# Side-chain chemistry at a minibinder interface with a CdiI-domain protein

A polar, mixed-charge surface is a demanding binding site, because the hydrogen bonds and salt bridges a binder forms there must repay the cost of displacing water. The target here, a CdiI immunity protein domain-containing protein from Nocardiopsaceae, presents such a surface across helices and loops. All structures are modelled, and every reported effect on binding comes from computation rather than experiment.

Target sequence: MYDYLREFMTSAFHQDWKLDAPDERSSVRHYVSTNPRTRSMEVLAEIDDLLAADLSEKRLEKYIIRDLGANVVPPKGPNRWSTWLRAIRDDLESGITGD

Starting 94-residue binder: GIETLKALMKEAKKIENEYQAIRDVIQATITRLAAQLAAAEAAEGPGSPAAKELTRQINVFLEQRQPVLIEKQKARRKYYKYLDQLEEALEALA

The predicted pose of the binder on its target:
Amino acid sequence: MYDYLREFMTSAFHQDWKLDAPDERSSVRHYVSTNPRTRSMEVLAEIDDLLAADLSEKRLEKYIIRDLGANVVPPKGPNRWSTWLRAIRDDLESGITGD
Amino acid sequence: GIETLKALMKEAKKIENEYQAIRDVIQATITRLAAQLAAAEAAEGPGSPAAKELTRQINVFLEQRQPVLIEKQKARRKYYKYLDQLEEALEALA
């Protein structure tokens, strides 16, 4: 029941998020800087759980777009959606640790 | 049944559209204030009283925007939940 992840996606990747941040990494870093560290850690744990589910690319796309509600168009390529989600995970983790 | 699912989808979409309209008004206000903030910063500096007041006003509207985005997304998620159930029901008839 990925409630922390849904709130994160609504906050960082709402329909006009590009007006708030110049790129996805900046949007993620802004979320981390404006929310409690514990909240960001819950989001990270939920992303890790979703990645561990090993969904097909089609199912993962459907989940990210329809359930999580992220307004993103990742670069095309093999493993497009899992690659995107791992990049978001890494940006979130980096923001949490200050790297 | 199928007709009930179609009705639930229609209601969820109606609710999503109502929140979308509210969100659009808030966003237009934020966009206008952001342009005014940029102008004030250029004219008087980022720490000026005008820039600080515009920043405060923007933050008020950002706070108002958040629950509206959440409610819009809840309605959109319900729409897709019912769509998935409708697709399952139609497959069972085939």

Each candidate carries edits to the incumbent, the best binder so far, and is compared with it.

## 1. Q20Y and Q73S

With Q20Y and Q73S, computed binding goes down sharply. In the starting binder, Gln20 on helix 1 hydrogen-bonds to target Gln15, while Gln73 on helix 2 grazes target Thr10 and residues 66–69. The candidate has no reliable placement on the target, so its contacts are unknown.

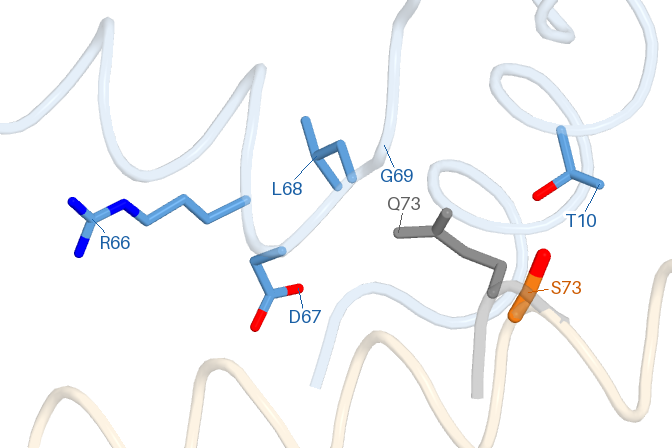
Q73S overlaid on the earlier pose near target Thr10 and Arg66–Gly69, with the old side chain gray, the new one orange and target residues blue. These views use one predicted model apiece and draw its polar contacts as dashes; a bond that most other predictions lack is treated as absent in the text.

## 2. Q73R and R77Y

The Q73R and R77Y candidate is predicted to bind worse. On helix 2, binder Arg77 lies against target Asp67 and the like-charged Arg6. Tyrosine removes that charge, but binder Arg73 adds another nearby. The pose is too uncertain to assign a cause.

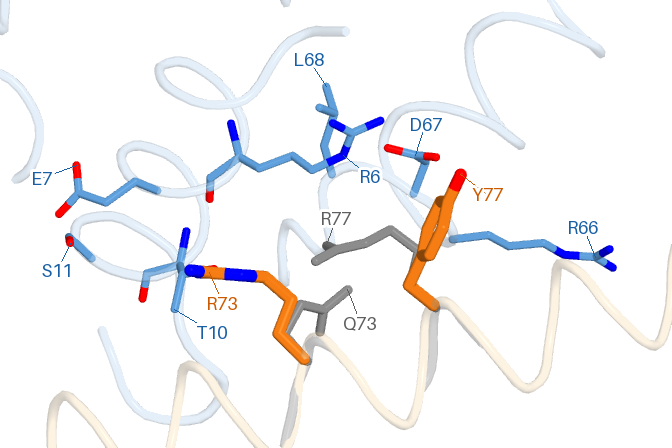
Q73R and R77Y overlaid on the earlier pose near target Arg6, Glu7 and Asp67.

## 3. L62K and R76K

L62K and R76K make the modelled interaction stronger, and both are carried forward. On helix 2, binder Leu62 has no steady contact, whereas Lys62 forms a salt bridge with target Asp20. This pairing plausibly outweighs the loss of binder Arg76's hydrogen bond to the backbone of target Ile65, which Lys76 only brushes.

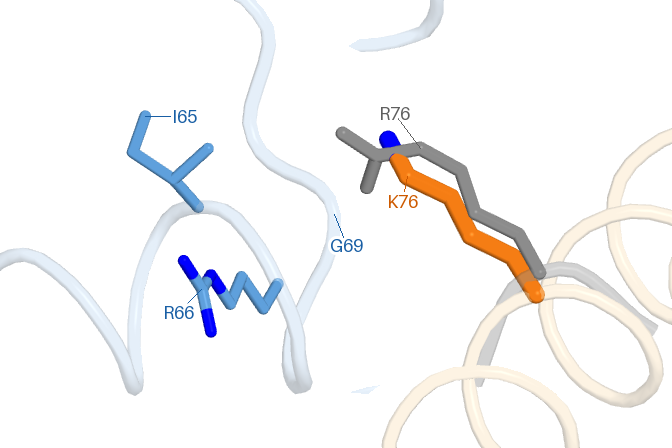
R76K beside target Ile65, Arg66 and Gly69.

## 4. Q66H and R77N

Computed binding goes down with Q66H and R77N. Binder Gln66, on helix 2, hydrogen-bonds to target Glu7 and rests on Ser11; histidine holds neither contact. The short Asn77 only skims target Arg6, Arg66 and Asp67. New salt bridges from binder Asp84 to target Lys62 and Arg66 apparently do not compensate.

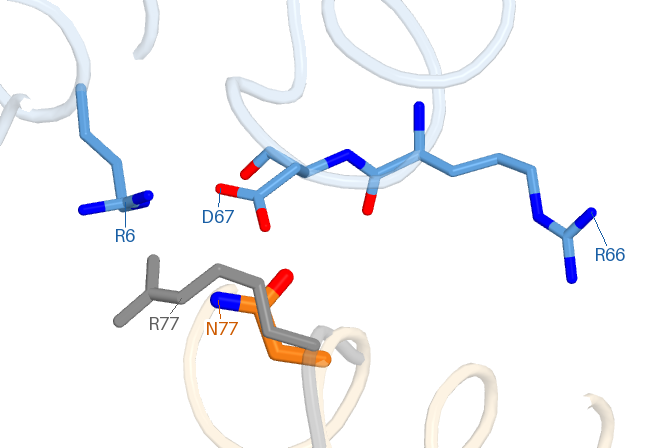
R77N beside target Arg6, Arg66 and Asp67.

## 5. R65N and Q73S

Combining R65N with Q73S makes the modelled interaction much weaker. Binder Arg65, on helix 2, hydrogen-bonds to target His14 and pairs with Asp20. Binder Gln73 now hydrogen-bonds to the backbone of target Arg66 and Asp67. The shorter, neutral replacements may not reach these partners, though no dependable pose emerges.

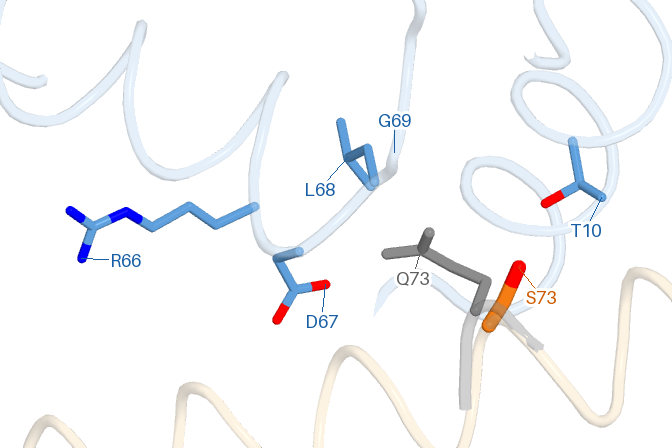
Q73S overlaid on the earlier pose near target Thr10 and Arg66–Gly69.

## 6. R23Q, T31F and A34L

The candidate with R23Q, T31F and A34L is predicted to bind better and becomes the incumbent. Binder Gln23 hydrogen-bonds to target Gln15, giving up arginine's salt bridge with Asp16. Farther along helix 1, where neither old residue has a steady contact, Phe31 packs against target Leu19 and Leu34 grazes it. Covering that leucine may help, but binder Arg77 also gains a salt bridge with target Asp67.

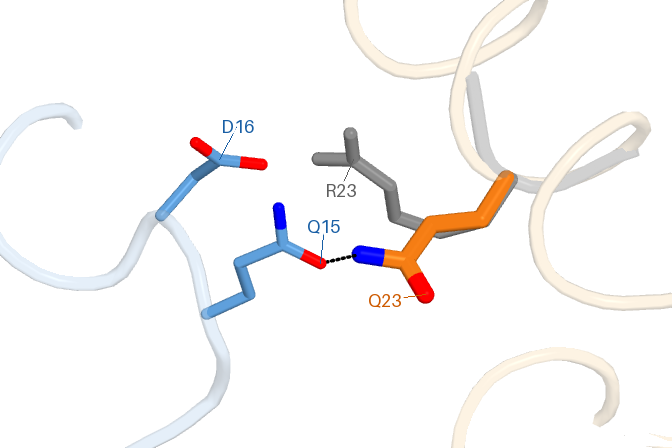
R23Q beside target Gln15 and Asp16.

## 7. R65L and Y80W

Under R65L and Y80W, computed binding goes down steeply. Leucine cannot reproduce binder Arg65's salt bridge with target Asp20. Tryptophan enlarges binder Tyr80, a helix 2 residue that lies against target Arg66. Without a credible pose, either edit could be responsible.

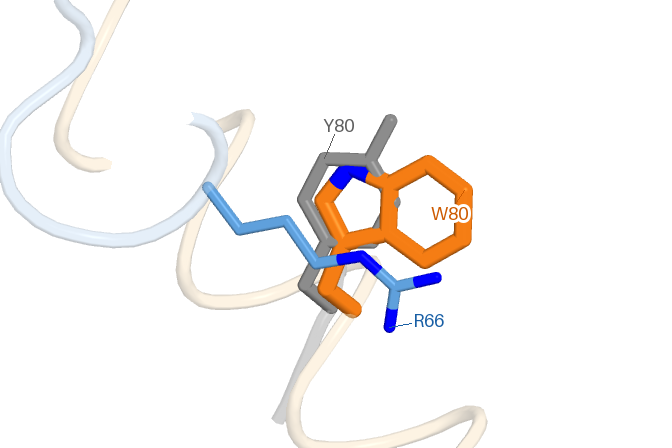
Y80W overlaid on the earlier pose near target Arg66.

## 8. K62I, R65K and L69M

K62I, R65K and L69M yield a candidate predicted to bind far worse, with no settled pose. Isoleucine removes one charge paired with target Asp20, and lysine keeps the other but lacks arginine's flat guanidinium group. Methionine reshapes binder Leu69, which sits on target Thr10 and His14.

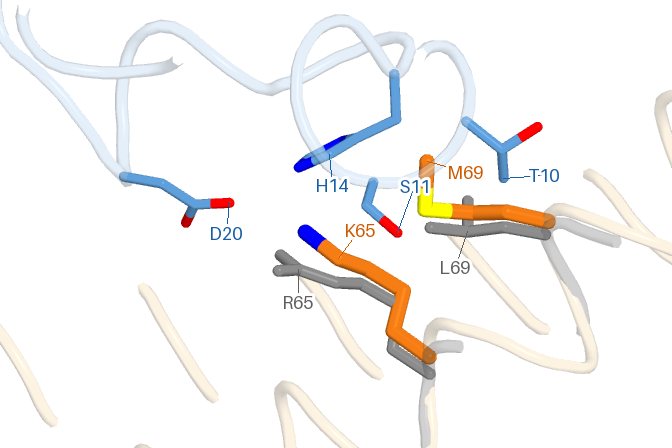
R65K and L69M overlaid on the earlier pose near target Thr10, His14 and Asp20.

## 9. F31Y, R65Y and K72R

The modelled interaction gets much weaker with F31Y, R65Y and K72R. Binder position 31 gains a hydroxyl near target Leu19, and arginine replaces the lysine that hydrogen-bonds to target Gln15. The pose is unresolved, but binder Tyr65 has no charge to offer target Asp20, a liability shared with Asn65 and Leu65.

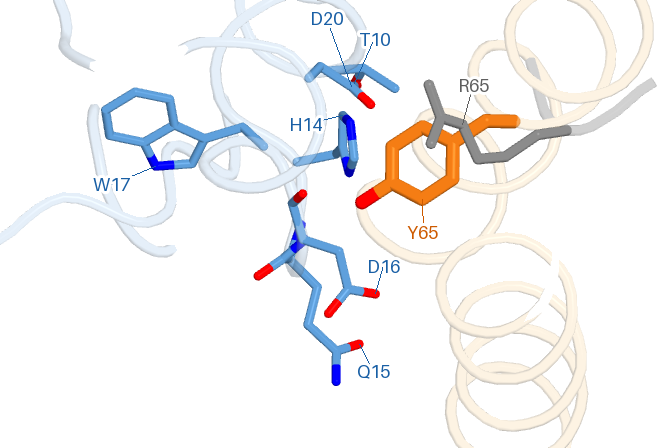
R65Y overlaid on the earlier pose near target His14–Trp17 and Asp20.

## 10. Q66E and Y80E

Q66E and Y80E send computed binding far down, leaving no trustworthy pose. Binder Gln66 hydrogen-bonds to target Ser11, and glutamate there could be repelled by target Glu7. Binder Glu80 might in principle pair with target Arg66, but it lacks the ring that packs there.

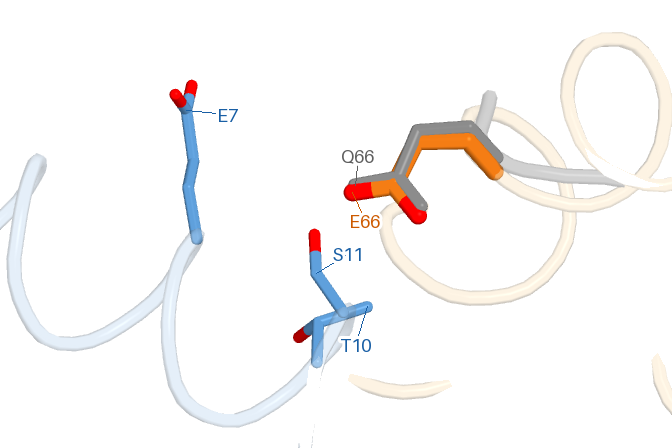
Q66E overlaid on the earlier pose near target Glu7, Thr10 and Ser11.

## 11. Q27E, F31L and R77Q

With Q27E, F31L and R77Q, the design is predicted to bind worse. Binder Glu27 keeps glutamine's contact with target Asp16 but brings two negative charges together, a likely penalty. Binder Leu31 only grazes target Leu19, Gln77 cannot form the salt bridge with target Asp67, and Gln23 loses its hydrogen bond to target Gln15.

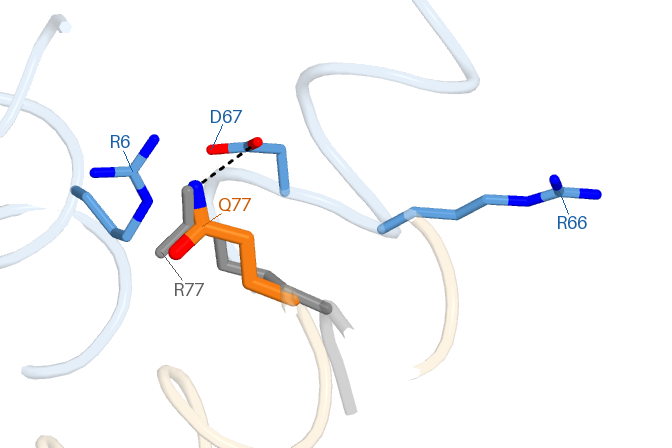
R77Q beside target Arg6, Arg66 and Asp67.

## 12. Q27F and Y80F

Q27F and Y80F weaken the modelled interaction greatly. Binder Phe27 replaces an amide beside target Asp16 with a nonpolar ring, a poor partner for a carboxylate. Binder Phe80 loses only tyrosine's hydroxyl near target Arg66. No reliable pose distinguishes their effects.

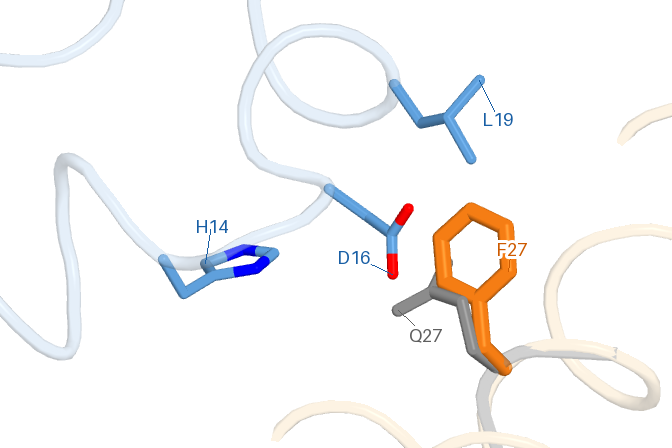
Q27F overlaid on the earlier pose near target His14, Asp16 and Leu19.

## 13. L69A and Y80L

Computed binding goes down heavily after L69A and Y80L. Both edits shrink binder side chains that supply packing, Leu69 on target Thr10 and His14, and Tyr80 on target Arg66. Lost surface contact is a reasonable explanation, although the candidate's placement is uncertain.

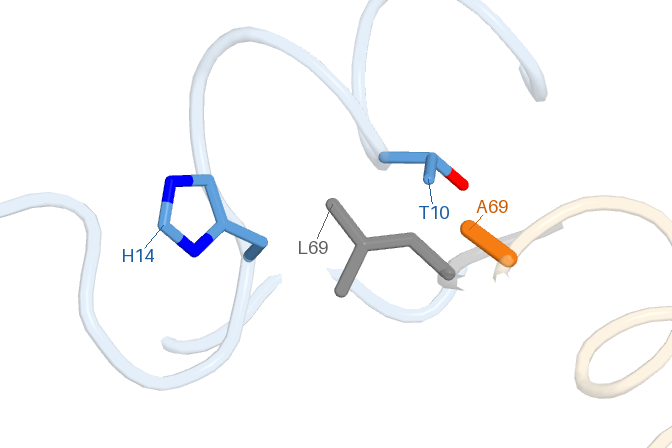
L69A overlaid on the earlier pose near target Thr10 and His14.

## 14. F31V and L83K

F31V and L83K give a design predicted to bind better, and it takes over as incumbent. Binder Val31 only brushes target Leu19, so phenylalanine's fuller contact appears dispensable. Binder position 83 has no steady contact before or after. Binder Gln73 gains packing on target Arg6 and Thr10, but the edited residues' own contacts do not explain the improvement.

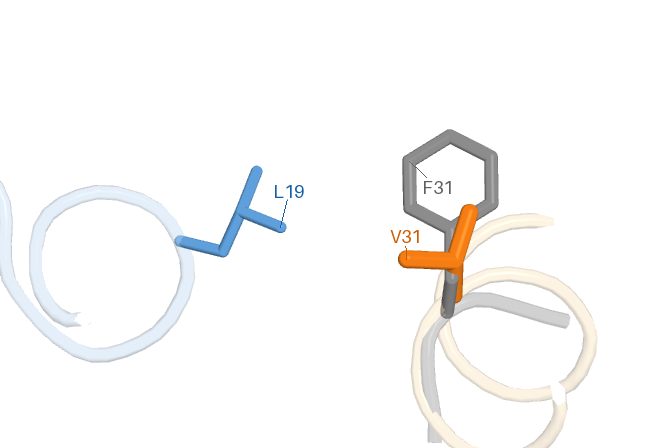
F31V beside target Leu19.

## 15. K62R and R65W

The K62R and R65W candidate is predicted to bind much worse and has no dependable pose. Binder position 62 stays positive, but bulky, neutral Trp65 cannot pair with target Asp20. Given the earlier candidates, losing Arg65 is the likelier cause.

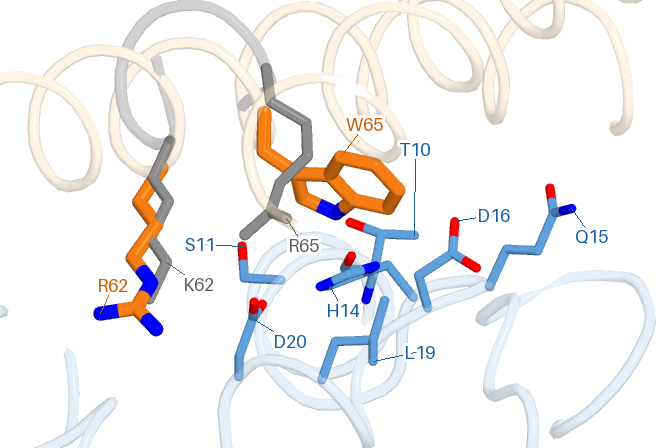
K62R and R65W overlaid on the earlier pose near target His14, Leu19 and Asp20.

## 16. Q23K and K76E

Q23K and K76E make the modelled interaction weaker. Binder Lys23 keeps the hydrogen bond to target Gln15 and adds a salt bridge with Asp16, while Glu76 loses lysine's light contact with target Ile65 and Arg66. Binder Arg65, Gln66 and Gln73 each lose a contact, with target His14, Glu7 and Thr10 respectively, which may outweigh the gain.

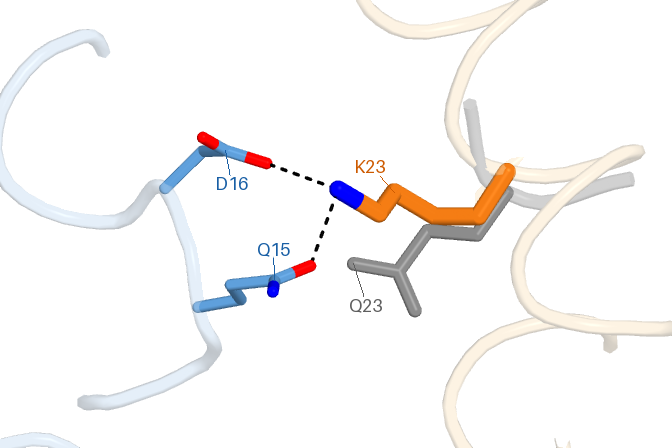
Q23K beside target Gln15 and Asp16.

## 17. K72R and R77A

Computed binding goes up with K72R and R77A, and both edits are retained. Binder Arg72 merely grazes target Gln15, losing lysine's hydrogen bond. Binder Ala77 still touches target Asp67, without the salt bridge or the like charge near Arg6, and Ile70 gains packing on target Glu7. Relieved repulsion may contribute, but neutral tyrosine, asparagine and glutamine at 77 all appear in weaker candidates, so small size or the accompanying edits may matter too.

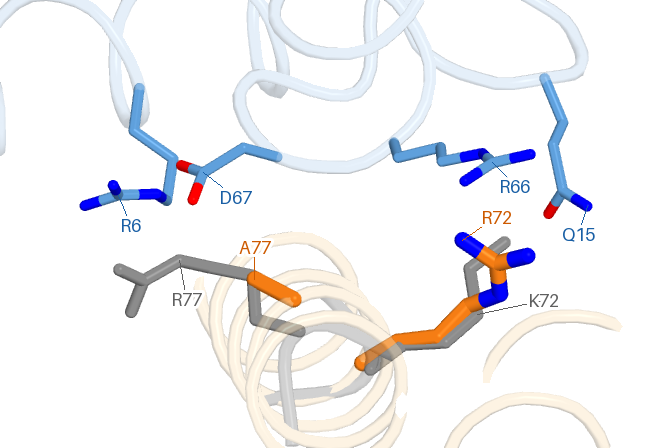
K72R and R77A beside target Arg6, Gln15 and Asp67.

## 18. Q66L and Q73N

With Q66L and Q73N, the modelled interaction gets far weaker. Binder Leu66 packs on target Thr10 and Ser11 but cannot keep glutamine's hydrogen bond to Ser11. Binder Asn73 hydrogen-bonds to target Thr10, abandoning Gln73's backbone bonds to target Arg66 and Asp67 and its surrounding packing. One methylene less seems to leave the amide short of that backbone.

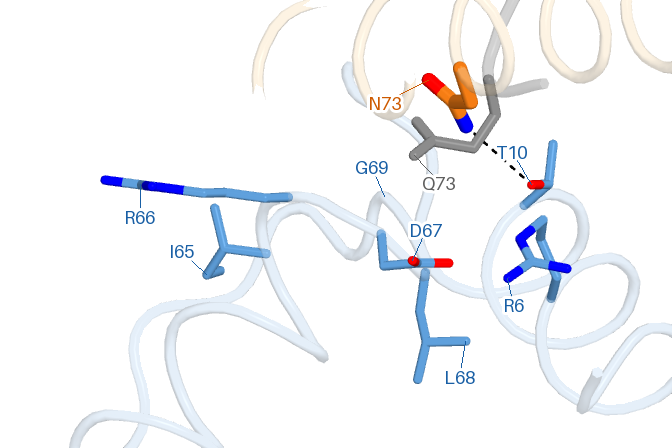
Q73N beside target Arg6, Thr10 and Ile65–Gly69.

## What the predictions favor

Candidate 17 is the best overall, with a confidently modelled interface, and is predicted to bind far better than the start. It carries R23Q, T31V, A34L, L62K, K72R, R76K, R77A and L83K.

Final binder: GIETLKALMKEAKKIENEYQAIQDVIQATIVRLLAQLAAAEAAEGPGSPAAKELTRQINVFKEQRQPVLIERQKAKAKYYKYKDQLEEALEALA

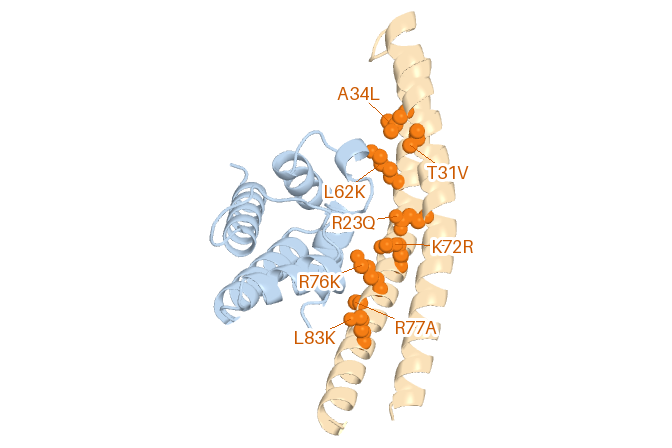
The final complex, with the target pale blue, the binder pale orange and side chains that differ from the start as orange spheres.

No edit is tested alone, so these preferences are inferences. On binder helix 2, the predictions favor two positive charges, Lys62 and Arg65, at target Asp20, with Arg65 also covering His14. They favor glutamine at 66 to hydrogen-bond to target Ser11, and at 73 to reach the backbone of target Arg66 and Asp67. Packing comes from binder Leu69 on target His14, Ile70 on Glu7, a small Ala77 on Asp67 and Tyr80 on Arg66. On helix 1, neutral glutamines at 20, 23 and 27 suit target Gln15 and Asp16.

The predictions argue against placing acids beside target Glu7 or Asp16, and against replacing binder Arg65, Gln66, Leu69, Gln73 or Tyr80, since every candidate that does so has weaker computed binding. They also give no reason to accept an extra salt bridge at the expense of these central contacts.